Researcher: The target is a GTP cyclohydrolase from Oxalobacteraceae, possibly just one domain of it. The binder is an antibody Fv, a heavy-chain and a light-chain variable domain.
Target sequence: MFIISFTYTKSASEIDPLLTAHRQYLQEHFASGSFVMSGRKVPRNGGIILVDAMERADVEAIMQEDPYFIGDVATYEITEFVPSMTAEILSSFQPVKQN
Starting design: VH: QVQLVETGGGLVQPGGSLRLSCEASEISLHPHTDTWVRQAPGKGLEWVSLIAPYGSIYLSDSLKGRFTVSRDNSKNTMNLEMNSLRAGDTAVYYCARDQGVGFYGMSVWGQGTTVTVSS VL: AIQLTQSPSSLSASVGDRVTITCQATHDSYAERNWYQQKPGKAPKLLIYDLDLLATGVPSRFSGSGFGTTFTFTISSLQPEDIATYFCHQDGDDSQIFGPGTKVEIK

Backbone model:
């Protein structure tokens, strides 16, 4: 699984015109099942997206569709991790063979 | 649907103390923000304090040192301890909840409890 | 510290009129921007959250928009039940602030 972490580099005035498109982008990838969870950072300076994908290249392609990426209003980092433990509500992301 | 009820309002002398409580009608299944907002007679809304989804506490700068806030999720209550009360603290005190993780606004409000600070 | 102003402070309009209220912040931030309605003797009610999203059950005649330090609230066709005071609001997760309110009346 992957984490996309983005941090704003522009003012809210420059981000606001992209807000509706960014929400639609998130909704499309939630509907497809690629996005598992998203939220804002605290303090409010960006966001985090939890991504279910097989390969890093797929995550990079999805990230580059973000209106915030296209509009150059944030910097992006991608972290890969392997789920080993989950809460029950997220058990579908556990490895199939837990031995 | 969750409902919020404030209690503990009343008449108090300047320099006195009062404890307000906000009780929710059901246990929250998700992290949420609880907020105290006050409104002096004939005036606008003024933010007092909030408790963030994972327990961080923030107070209005003008009220730090006099007011404290706590939340007991096992009892579905939030409390506001008010000390060194002044005439300017006379207001209706509302509790409000953002049921989402901060993207849904304060969608649930109590009916308020009245605090009167009278010399 | 951020302060909010509202314009106008009060207005009087006819049923069916378009009403626009403007909120101005003293400086830019990433705070969530919301609008509340308050009727006399009642608790506030959330109408608009996150700049332009309608709260559940809020009629479509209410809308929000904004750009930078300025955000606006619009009633496309004023109804008798819309007599209230309207407050703009910013939520930064660690602090909140309300505008002074705009009183809306029917002529």
């Amino acid at each position: 699984m992957f984490i996309i972490s983005f941090t704003y580099t522009k003012s809210a005035s420059e981000i606001d015109p992209l807000l509706t498109a960014h929400r639609q982008y998130l909704q499309e990838h939630f509907a497809s099942g690629s996005f598992v969870m998203s939220g804002r950072k605290v303090p409010r300076n960006g966001g985090i997206i939890l991504v279910d994908a097989m390969e890093r290249a797929d995550v990079e392609a999805i990230m580059q569709e973000d209106p915030y990426f296209i509009g150059d209003v944030a910097t992006y980092e991608i972290t890969e991790f392997v789920p080993s433990m989950t809460a029950e509500i997220l058990s579908s992301f556990q490895p199939v063979k837990q031995n | 649907q969750v409902q919020l009820v404030e209690t503990g309002g009343g008449l108090v002398q300047p320099g006195g103390s009062l404890r307000l409580s906000c009780e929710a009608s059901e246990i929250s299944l998700h992290p949420h923000t609880d907020t105290w907002v006050r409104q002096a007679p004939g005036k606008g809304l003024e933010w007092v304090s909030l408790i963030a989804p994972y327990g961080s506490i923030y107070l209005s700068d003008s009220l730090k040192g006099r007011f404290t806030v706590s939340r007991d999720n096992s009892k579905n209550t939030m409390n506001l301890e008010m000390n060194s009360l002044r005439a300017g603290d006379t207001a209706v005190y509302y509790c409000a909840r953002d049921q989402g993780v901060g993207f849904y606004g304060m969608s649930v409000w109590g009916q308020g409890t009245t605090v009167t600070v009278s010399s | 510290a951020i302060q909010l102003t509202q314009s106008p402070s009060s207005l009087s309009a006819s049923v069916g009129d378009r009403v626009t209220i403007t909120c101005q912040a003293t400086h830019d931030s990433y705070a969530e921007r919301n609008w509340y309605q308050q009727k006399p003797g009642k608790a506030p009610k959330l109408l608009i959250y996150d700049l332009d999203l309608l709260a559940t059950g809020v009629p479509s005649r209410f809308s929000g928009s904004g750009f930078g330090t300025t955000f606006t609230f619009t009633i496309s066709s004023l109804q008798p039940e819309d007599i209230a005071t309207y407050f703009c609001h910013q939520d930064g997760d660690d602090s909140q602030i309300f505008g002074p309110g705009t009183k809306v009346e029917i002529k």
Where on the target does the binder sit?

Modeller: On a helix running from A12 to R23, plus the neighbouring strand and loop residues Y8, K10, S11, R40 and V42 to N45. The surface mixes greasy patches (Y8, I15, L19) with small polar residues and three prominent positive charges, R23, R40 and R44. The starting light-chain makes most of the contacts. Structures and rankings alike are computed by a prediction model, not measured. Binder residues are numbered sequentially along each chain.

Researcher: Take light-chain L51I/G92D first, one mutation in CDR-L2 and one in CDR-L3. How does it compare with the start?

Modeller: It ranks worse, so the start remains the running best. L51 packs on the target's L19, whereas I51 rests on D16 instead. G92 only grazes R44, and D92 finds no steady partner. Light-chain R33 also loses its salt bridge, a pairing of opposite charges, with D16. Trading a greasy neighbour for a charged one may cost something, but the two mutations can't be separated here.

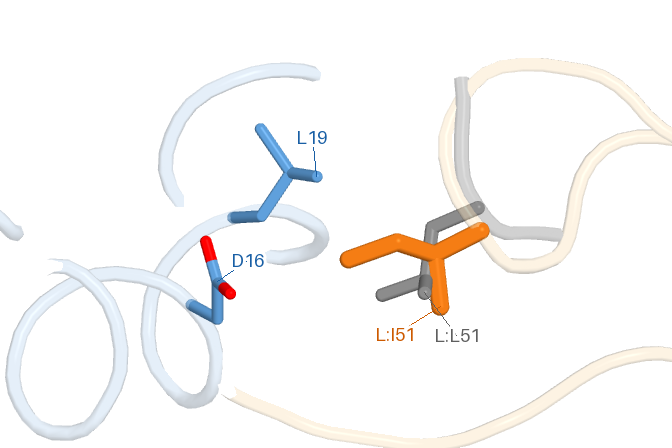
Light-chain L51I, with the old side chain in gray, the new one in orange and the target's D16 and L19 in blue. In every panel, a dashed line is a polar contact in that particular model; a bond that most other predictions lack is treated as absent in the text.

Researcher: Next, heavy-chain G102F in CDR-H3 with light-chain Y30K/D52L, in CDR-L1 and CDR-L2?

Modeller: That variant ranks far worse and is dropped. The model can't place it reliably, so its new contacts can't be read. What was at stake is clear: Y30 packs on Y8, S11, A12, I15 and R44 and hydrogen-bonds to the backbone of K10, while D52 forms a salt bridge with R23. G102 merely brushes R40. Lysine lacks the aromatic ring that covers this patch, which probably hurts, though three mutations share the blame.

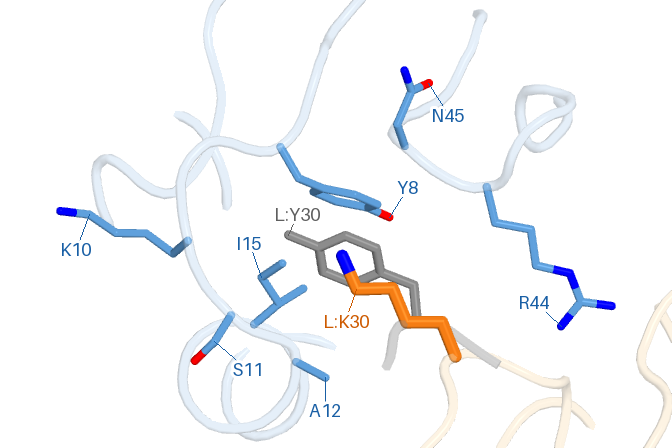
Light-chain Y30K beside the target's Y8, K10, S11, A12, I15, R44 and N45.

Researcher: What if the acids are kept but lengthened, as in light-chain D52E/D93E?

Modeller: Worse again, though not drastically, and the running best is unchanged. E52 keeps the salt bridge with R23 and adds a hydrogen bond to T20. In CDR-L3, D93 pairs with both R40 and R44, while E93 holds only R44. Light-chain D50 picks up a salt bridge with R40. With gains and losses side by side, the contacts don't clearly explain the ranking.

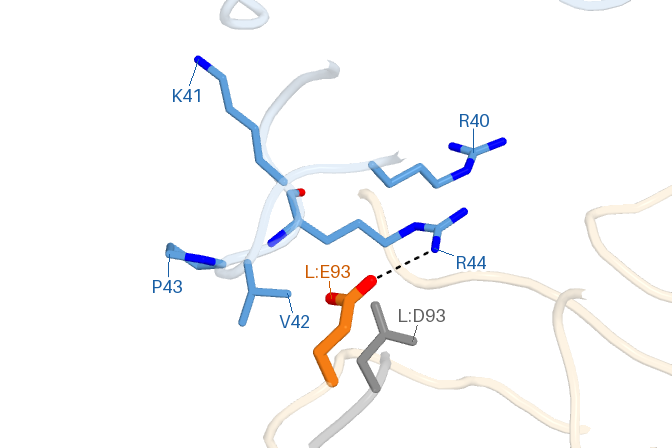
Light-chain D93E near the target's R40, K41, V42, P43 and R44.

Researcher: Now heavy-chain P31R/M106D, in CDR-H1 and CDR-H3, together with light-chain L51I?

Modeller: This one ranks better and becomes the running best. Neither R31 nor D106 touches the target steadily, and nor did the residues they replace. I51 now packs on both D16 and L19, so the greasy contact survives this time. Heavy-chain F103 also settles against Q27 and F30, while light-chain E32 loses its salt bridge with R44. The retained contact with L19 may help, but no single mutation can take the credit.

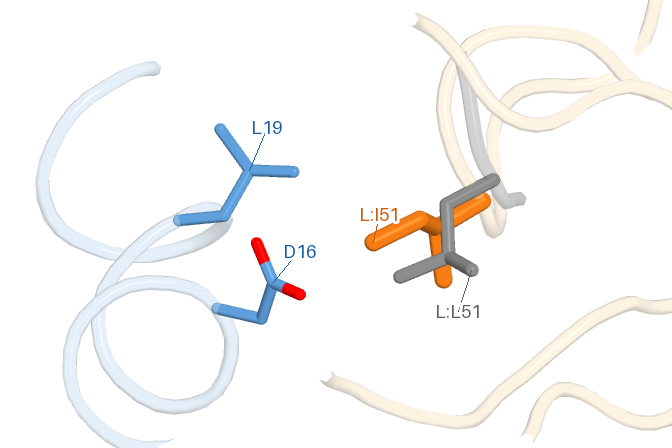
Light-chain L51I in the second variant to carry it, with the target's D16 and L19.

Researcher: On that design, how do heavy-chain F103L and light-chain D50F do?

Modeller: They rank far worse, and the running best stands. D50, in CDR-L2, holds R23 twice, through a backbone hydrogen bond and a salt bridge. F50 keeps the backbone bond and packs on L19 and R23, but the charge pairing is gone. L103 swaps contact with F30 for contact with R23. An uncharged ring can't answer R23's positive charge, a likely part of the loss, with F103L as a possible accomplice.

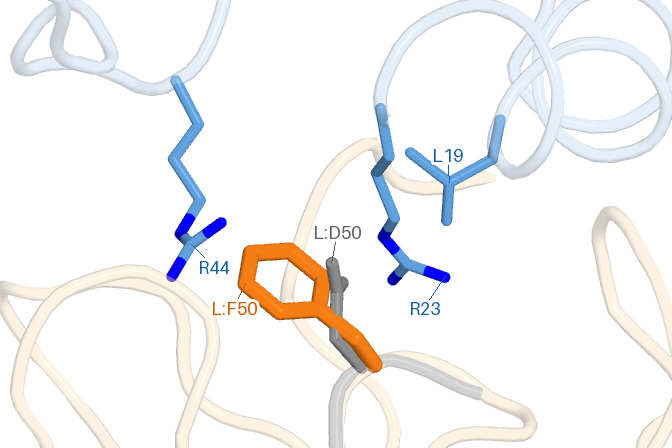
Light-chain D50F with the target's L19, R23 and R44.

Researcher: Light-chain Y30D/R33F changes two CDR-L1 positions. What happens?

Modeller: A far worse rank, and nothing carries forward. The model gives no trustworthy placement. Before the change, Y30 covers the patch from Y8 to I15 and reaches R44 and N45, while R33 pairs with D16. Aspartate is small and charged, so it is probably a poor cover for greasy I15. F33 can't form the salt bridge either, and the two effects stay entangled.

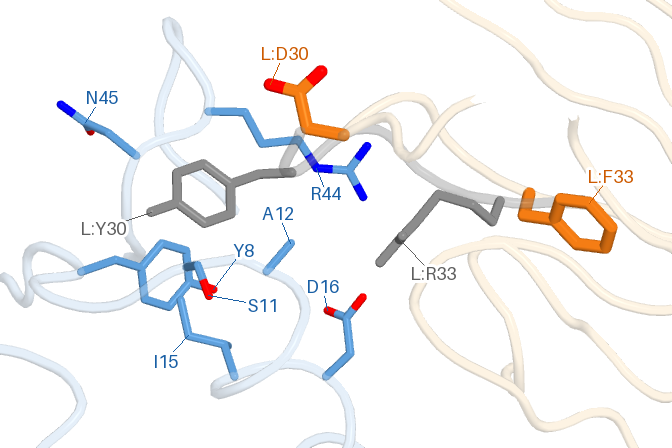
Light-chain Y30D and R33F with the target's Y8, S11, A12, I15, D16, R44 and N45.

Researcher: And light-chain D28S/Y30K/D91Y, two mutations in CDR-L1 and one in CDR-L3?

Modeller: Far worse as well; the running best is kept. Once more the predicted placement is too uncertain to read. D28 normally hydrogen-bonds to the backbone of A12 and packs on it, Y30 makes its broad contact, and D91 only skims R44. Losing the aromatic ring at 30 is again a plausible cause, but this variant doesn't isolate it.

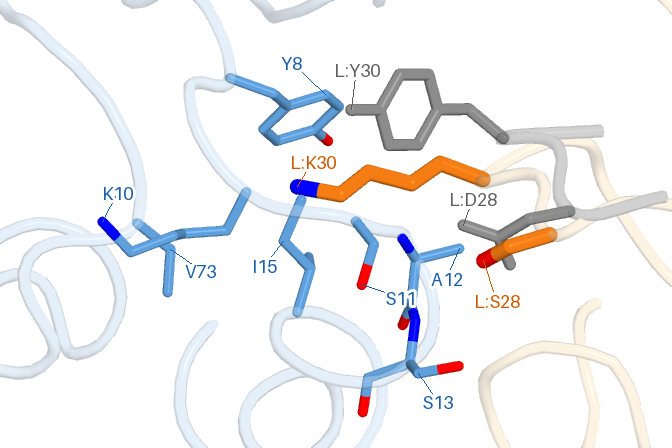
Light-chain Y30K and D28S, laid onto the earlier design's pose, with the target's Y8, K10, S11, A12, S13, I15 and V73.

Researcher: Heavy-chain F103L returns, now with light-chain D50L/D93G. Better or worse?

Modeller: Far worse, so this is set aside. No reliable interface is predicted. The variant removes two acids that matter on paper: D50, paired with R23, and D93, paired with R40 and R44. F103 had been packing on Q27 and F30. Stripping negative charge from beside three arginines likely weakens the predicted fit, though the share of each mutation is unknown.

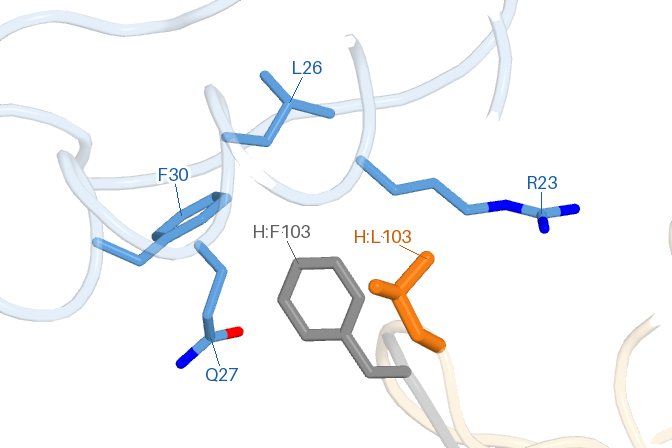
Heavy-chain F103L with the target's R23, L26, Q27 and F30.

Researcher: Does light-chain D52E fare differently alongside L53G, its CDR-L2 neighbour?

Modeller: It ranks far worse, leaving the running best in place. D52 hydrogen-bonds to T20 and forms a salt bridge with R23; E52 keeps only T20. L53 packs on R23, but G53 scarcely reaches it. Glycine has no side chain to pack with, which may explain part of the drop. Light-chain E32 regains its salt bridge with R44, evidently without making up the difference.

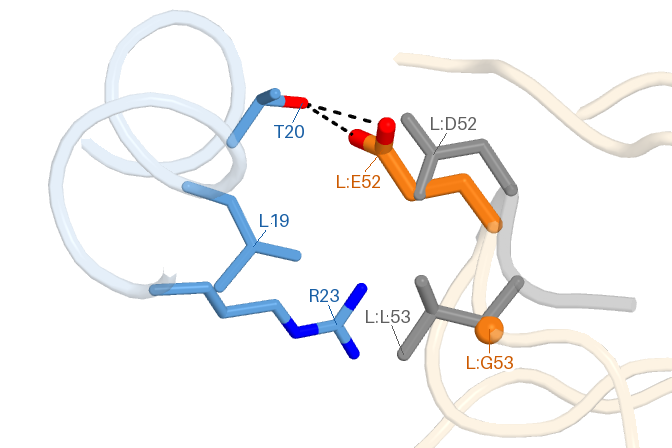
Light-chain D52E and L53G with the target's L19, T20 and R23.

Researcher: Consider heavy-chain L29K with light-chain S29T/I51L. That puts leucine back at 51.

Modeller: It ranks about the same, and the running best is retained. L51 packs on D16 and L19 just as I51 does. Heavy-chain K29 makes no steady contact, like the leucine before it, and light-chain T29 still only grazes A12. Leucine and isoleucine are similar in size and greasiness, so near-equivalence at 51 is reasonable.

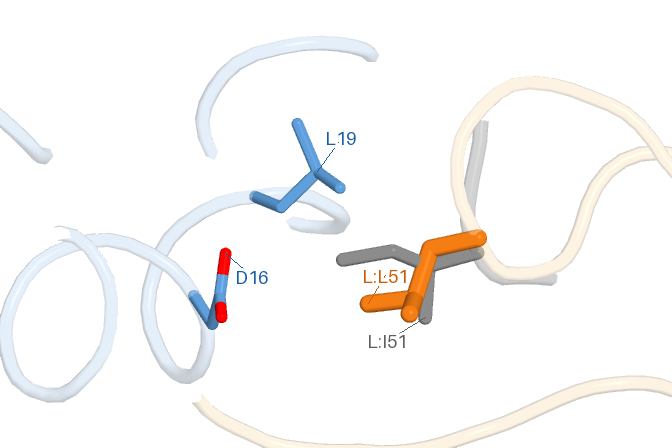
Light-chain I51L with the target's D16 and L19.

Researcher: How about heavy-chain A52R in CDR-H2 with light-chain G92D, the CDR-L3 mutation seen at the outset?

Modeller: This pair ranks better and is the new running best. R52 has no steady contact, and D92 only grazes R44, as G92 did. Nearby, D93 gains a hydrogen bond to the backbone of R44 but no longer packs on R40, and R33 gives up its salt bridge with D16. A negative charge near R44 is at least compatible with it. Still, G92D ranked worse in other company, so the credit stays open.

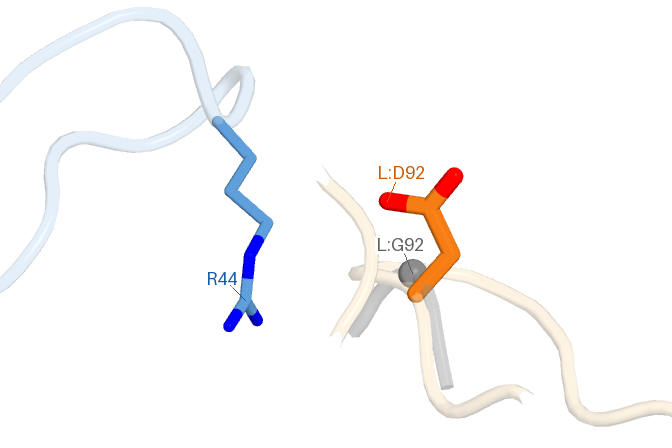
Light-chain G92D with the target's R44.

Researcher: Y30F is subtler than the earlier changes there. With heavy-chain H32E in CDR-H1, what does light-chain Y30F do?

Modeller: It ranks far worse and is not adopted. F30 still packs on Y8, S11, A12, I15 and R44, but loses N45 and both hydrogen bonds, the side chain's to the K10 backbone and its own backbone's to R44. Heavy-chain position 32 touches nothing steadily before or after. Phenylalanine is tyrosine without the hydroxyl, so the missing polar contact is a likely cause.

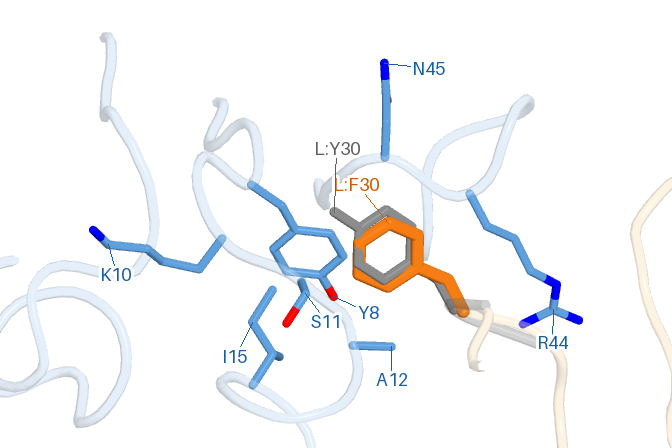
Light-chain Y30F with the target's Y8, K10, S11, A12, I15, R44 and N45.

Researcher: And the same Y30F beside light-chain D52S?

Modeller: Also far worse, with no change to the running best. F30 shows the same pattern: packing largely intact, hydrogen bonds gone. S52 barely meets T20 and R23, where D52 bonded to the first and paired with the second. Serine carries no charge to offer R23, so both positions may contribute.

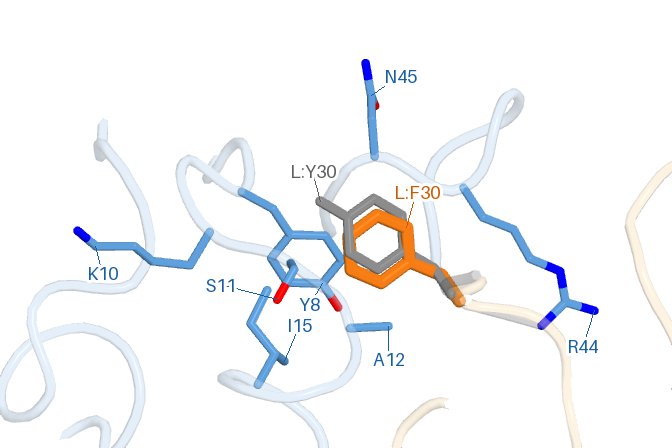
Light-chain Y30F, here alongside D52S, with the target's Y8, K10, S11, A12, I15, R44 and N45.

Researcher: Light-chain Y30L/I51W puts a smaller greasy residue at 30 and a much bulkier one at 51. The result?

Modeller: Far worse, and the design reverts to the running best. L30 still packs on Y8, A12, I15 and R44, but S11, N45 and the hydrogen bonds are lost. W51 keeps D16 and L19. Even a new salt bridge between D92 and R44 doesn't rescue the rank. Leucine offers neither ring nor hydroxyl, the likelier problem, though W51 isn't cleared.

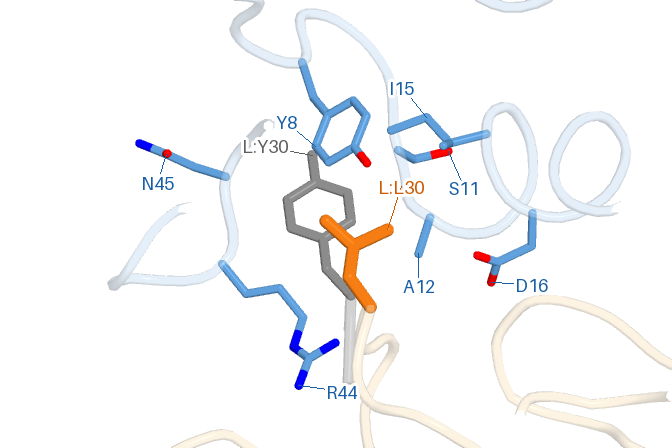
Light-chain Y30L with the target's Y8, S11, A12, I15, D16, R44 and N45.

Researcher: Heavy-chain R31P/R52S takes out both added arginines. Does that matter?

Modeller: It ranks far worse, so both arginines stay. Neither position touches the target before or after. Some contacts shift elsewhere: D93 loses its hydrogen bond to the R44 backbone but packs on R40 again, and F103 lets go of L26. Those changes don't explain so large a drop, and the cause remains open.

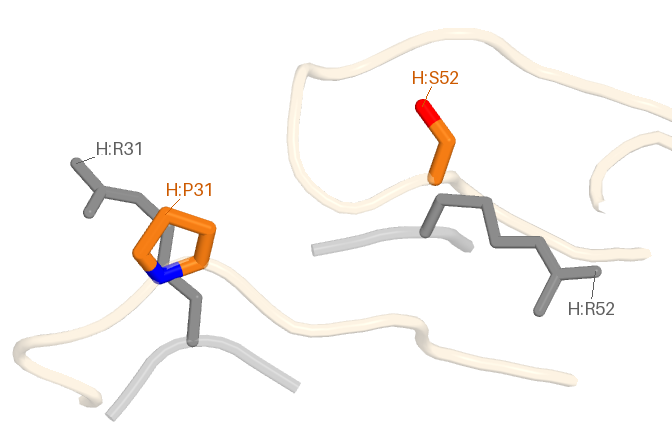
Heavy-chain R52S and R31P, with no target residue close enough to be drawn.

Researcher: Then light-chain E32G/D93I, in CDR-L1 and CDR-L3?

Modeller: Far worse; the running best holds. The model finds no dependable placement. Beforehand, E32 forms a salt bridge with R40, and D93 packs on R44 and hydrogen-bonds to its backbone. Both mutations delete a negative charge facing a positive one, a probable reason, though neither is tested alone.

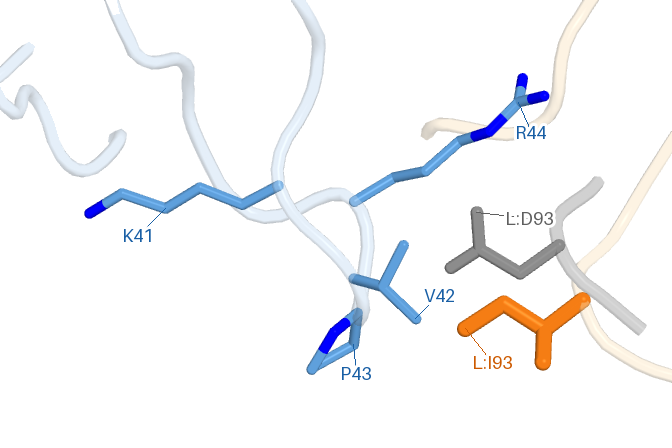
Light-chain D93I with the target's K41, V42, P43 and R44.

Researcher: And light-chain D28E/Q96W, again one mutation in each of those loops?

Modeller: It ranks better and replaces the running best. D28 hydrogen-bonds to the backbones of A12 and S13. E28 keeps those bonds, adds others to the side chains of S11 and S13, and packs on S13. W96 has no steady contact, and F103 loses L26 and F30. The longer acid's extra reach probably helps, but Q96W can't be ruled out as a contributor.

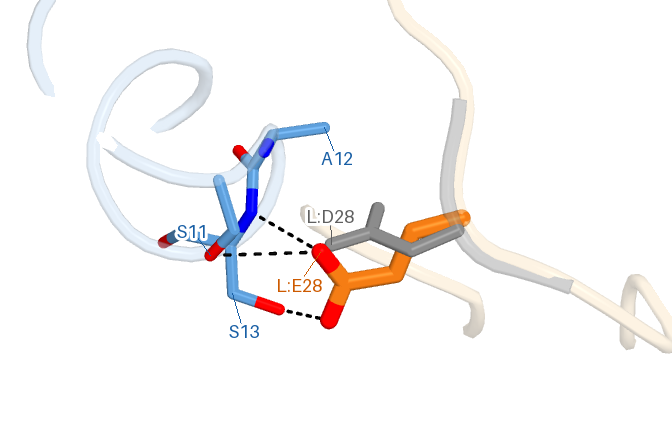
Light-chain D28E with the target's S11, A12 and S13.

Researcher: Which design stands at the end?

Modeller: That one, which ranks far better than the start. It carries heavy-chain P31R/A52R/M106D and light-chain D28E/L51I/G92D/Q96W.
Final design: VH: QVQLVETGGGLVQPGGSLRLSCEASEISLHRHTDTWVRQAPGKGLEWVSLIRPYGSIYLSDSLKGRFTVSRDNSKNTMNLEMNSLRAGDTAVYYCARDQGVGFYGDSVWGQGTTVTVSS VL: AIQLTQSPSSLSASVGDRVTITCQATHESYAERNWYQQKPGKAPKLLIYDIDLLATGVPSRFSGSGFGTTFTFTISSLQPEDIATYFCHQDDDDSWIFGPGTKVEIK

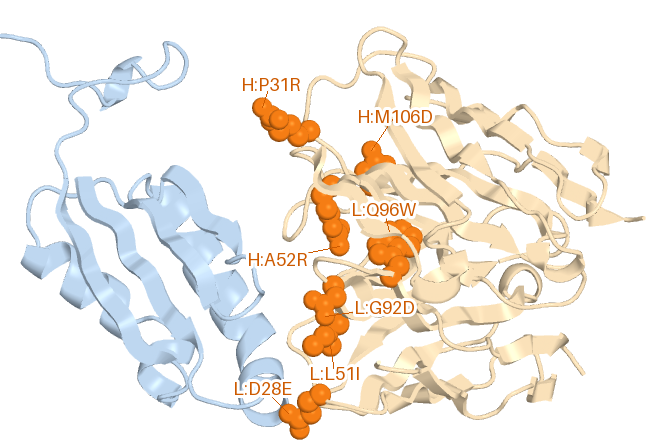
The whole final complex, with the target pale blue, the binder pale orange and the side chains that differ from the start as orange spheres.

Researcher: So what does this target want from a binder?

Modeller: The predictions favor a light-chain-led interface built around Y30. That position wants an aromatic ring with a hydroxyl: lysine, aspartate, phenylalanine and leucine all rank far worse there, though always with other mutations.

Around it, the arginines call for acids. D50 and D52 serve R23, E32 pairs with R40, and D93 holds R44, joined by D92 in the final model. No replacement at 50, 52, 93 or 32 ranks better, but each was tested in company, and D50 only ever changed alongside F103L. At 28, the predictions favor glutamate, which suits the small polar stretch from S11 to S13.

Position 51 wants a medium-sized greasy residue against L19, with leucine and isoleucine nearly interchangeable. L53 adds packing on R23. Framework residues F67 and G68 also touch the helix around D16, but no variant tests them.

On the heavy-chain, keeping R31 and R52 together is favored for reasons the contacts don't show. What to avoid is clearer: uncharged residues in place of the acids facing the arginines, and anything but tyrosine at 30. Whether the final design truly binds remains unknown.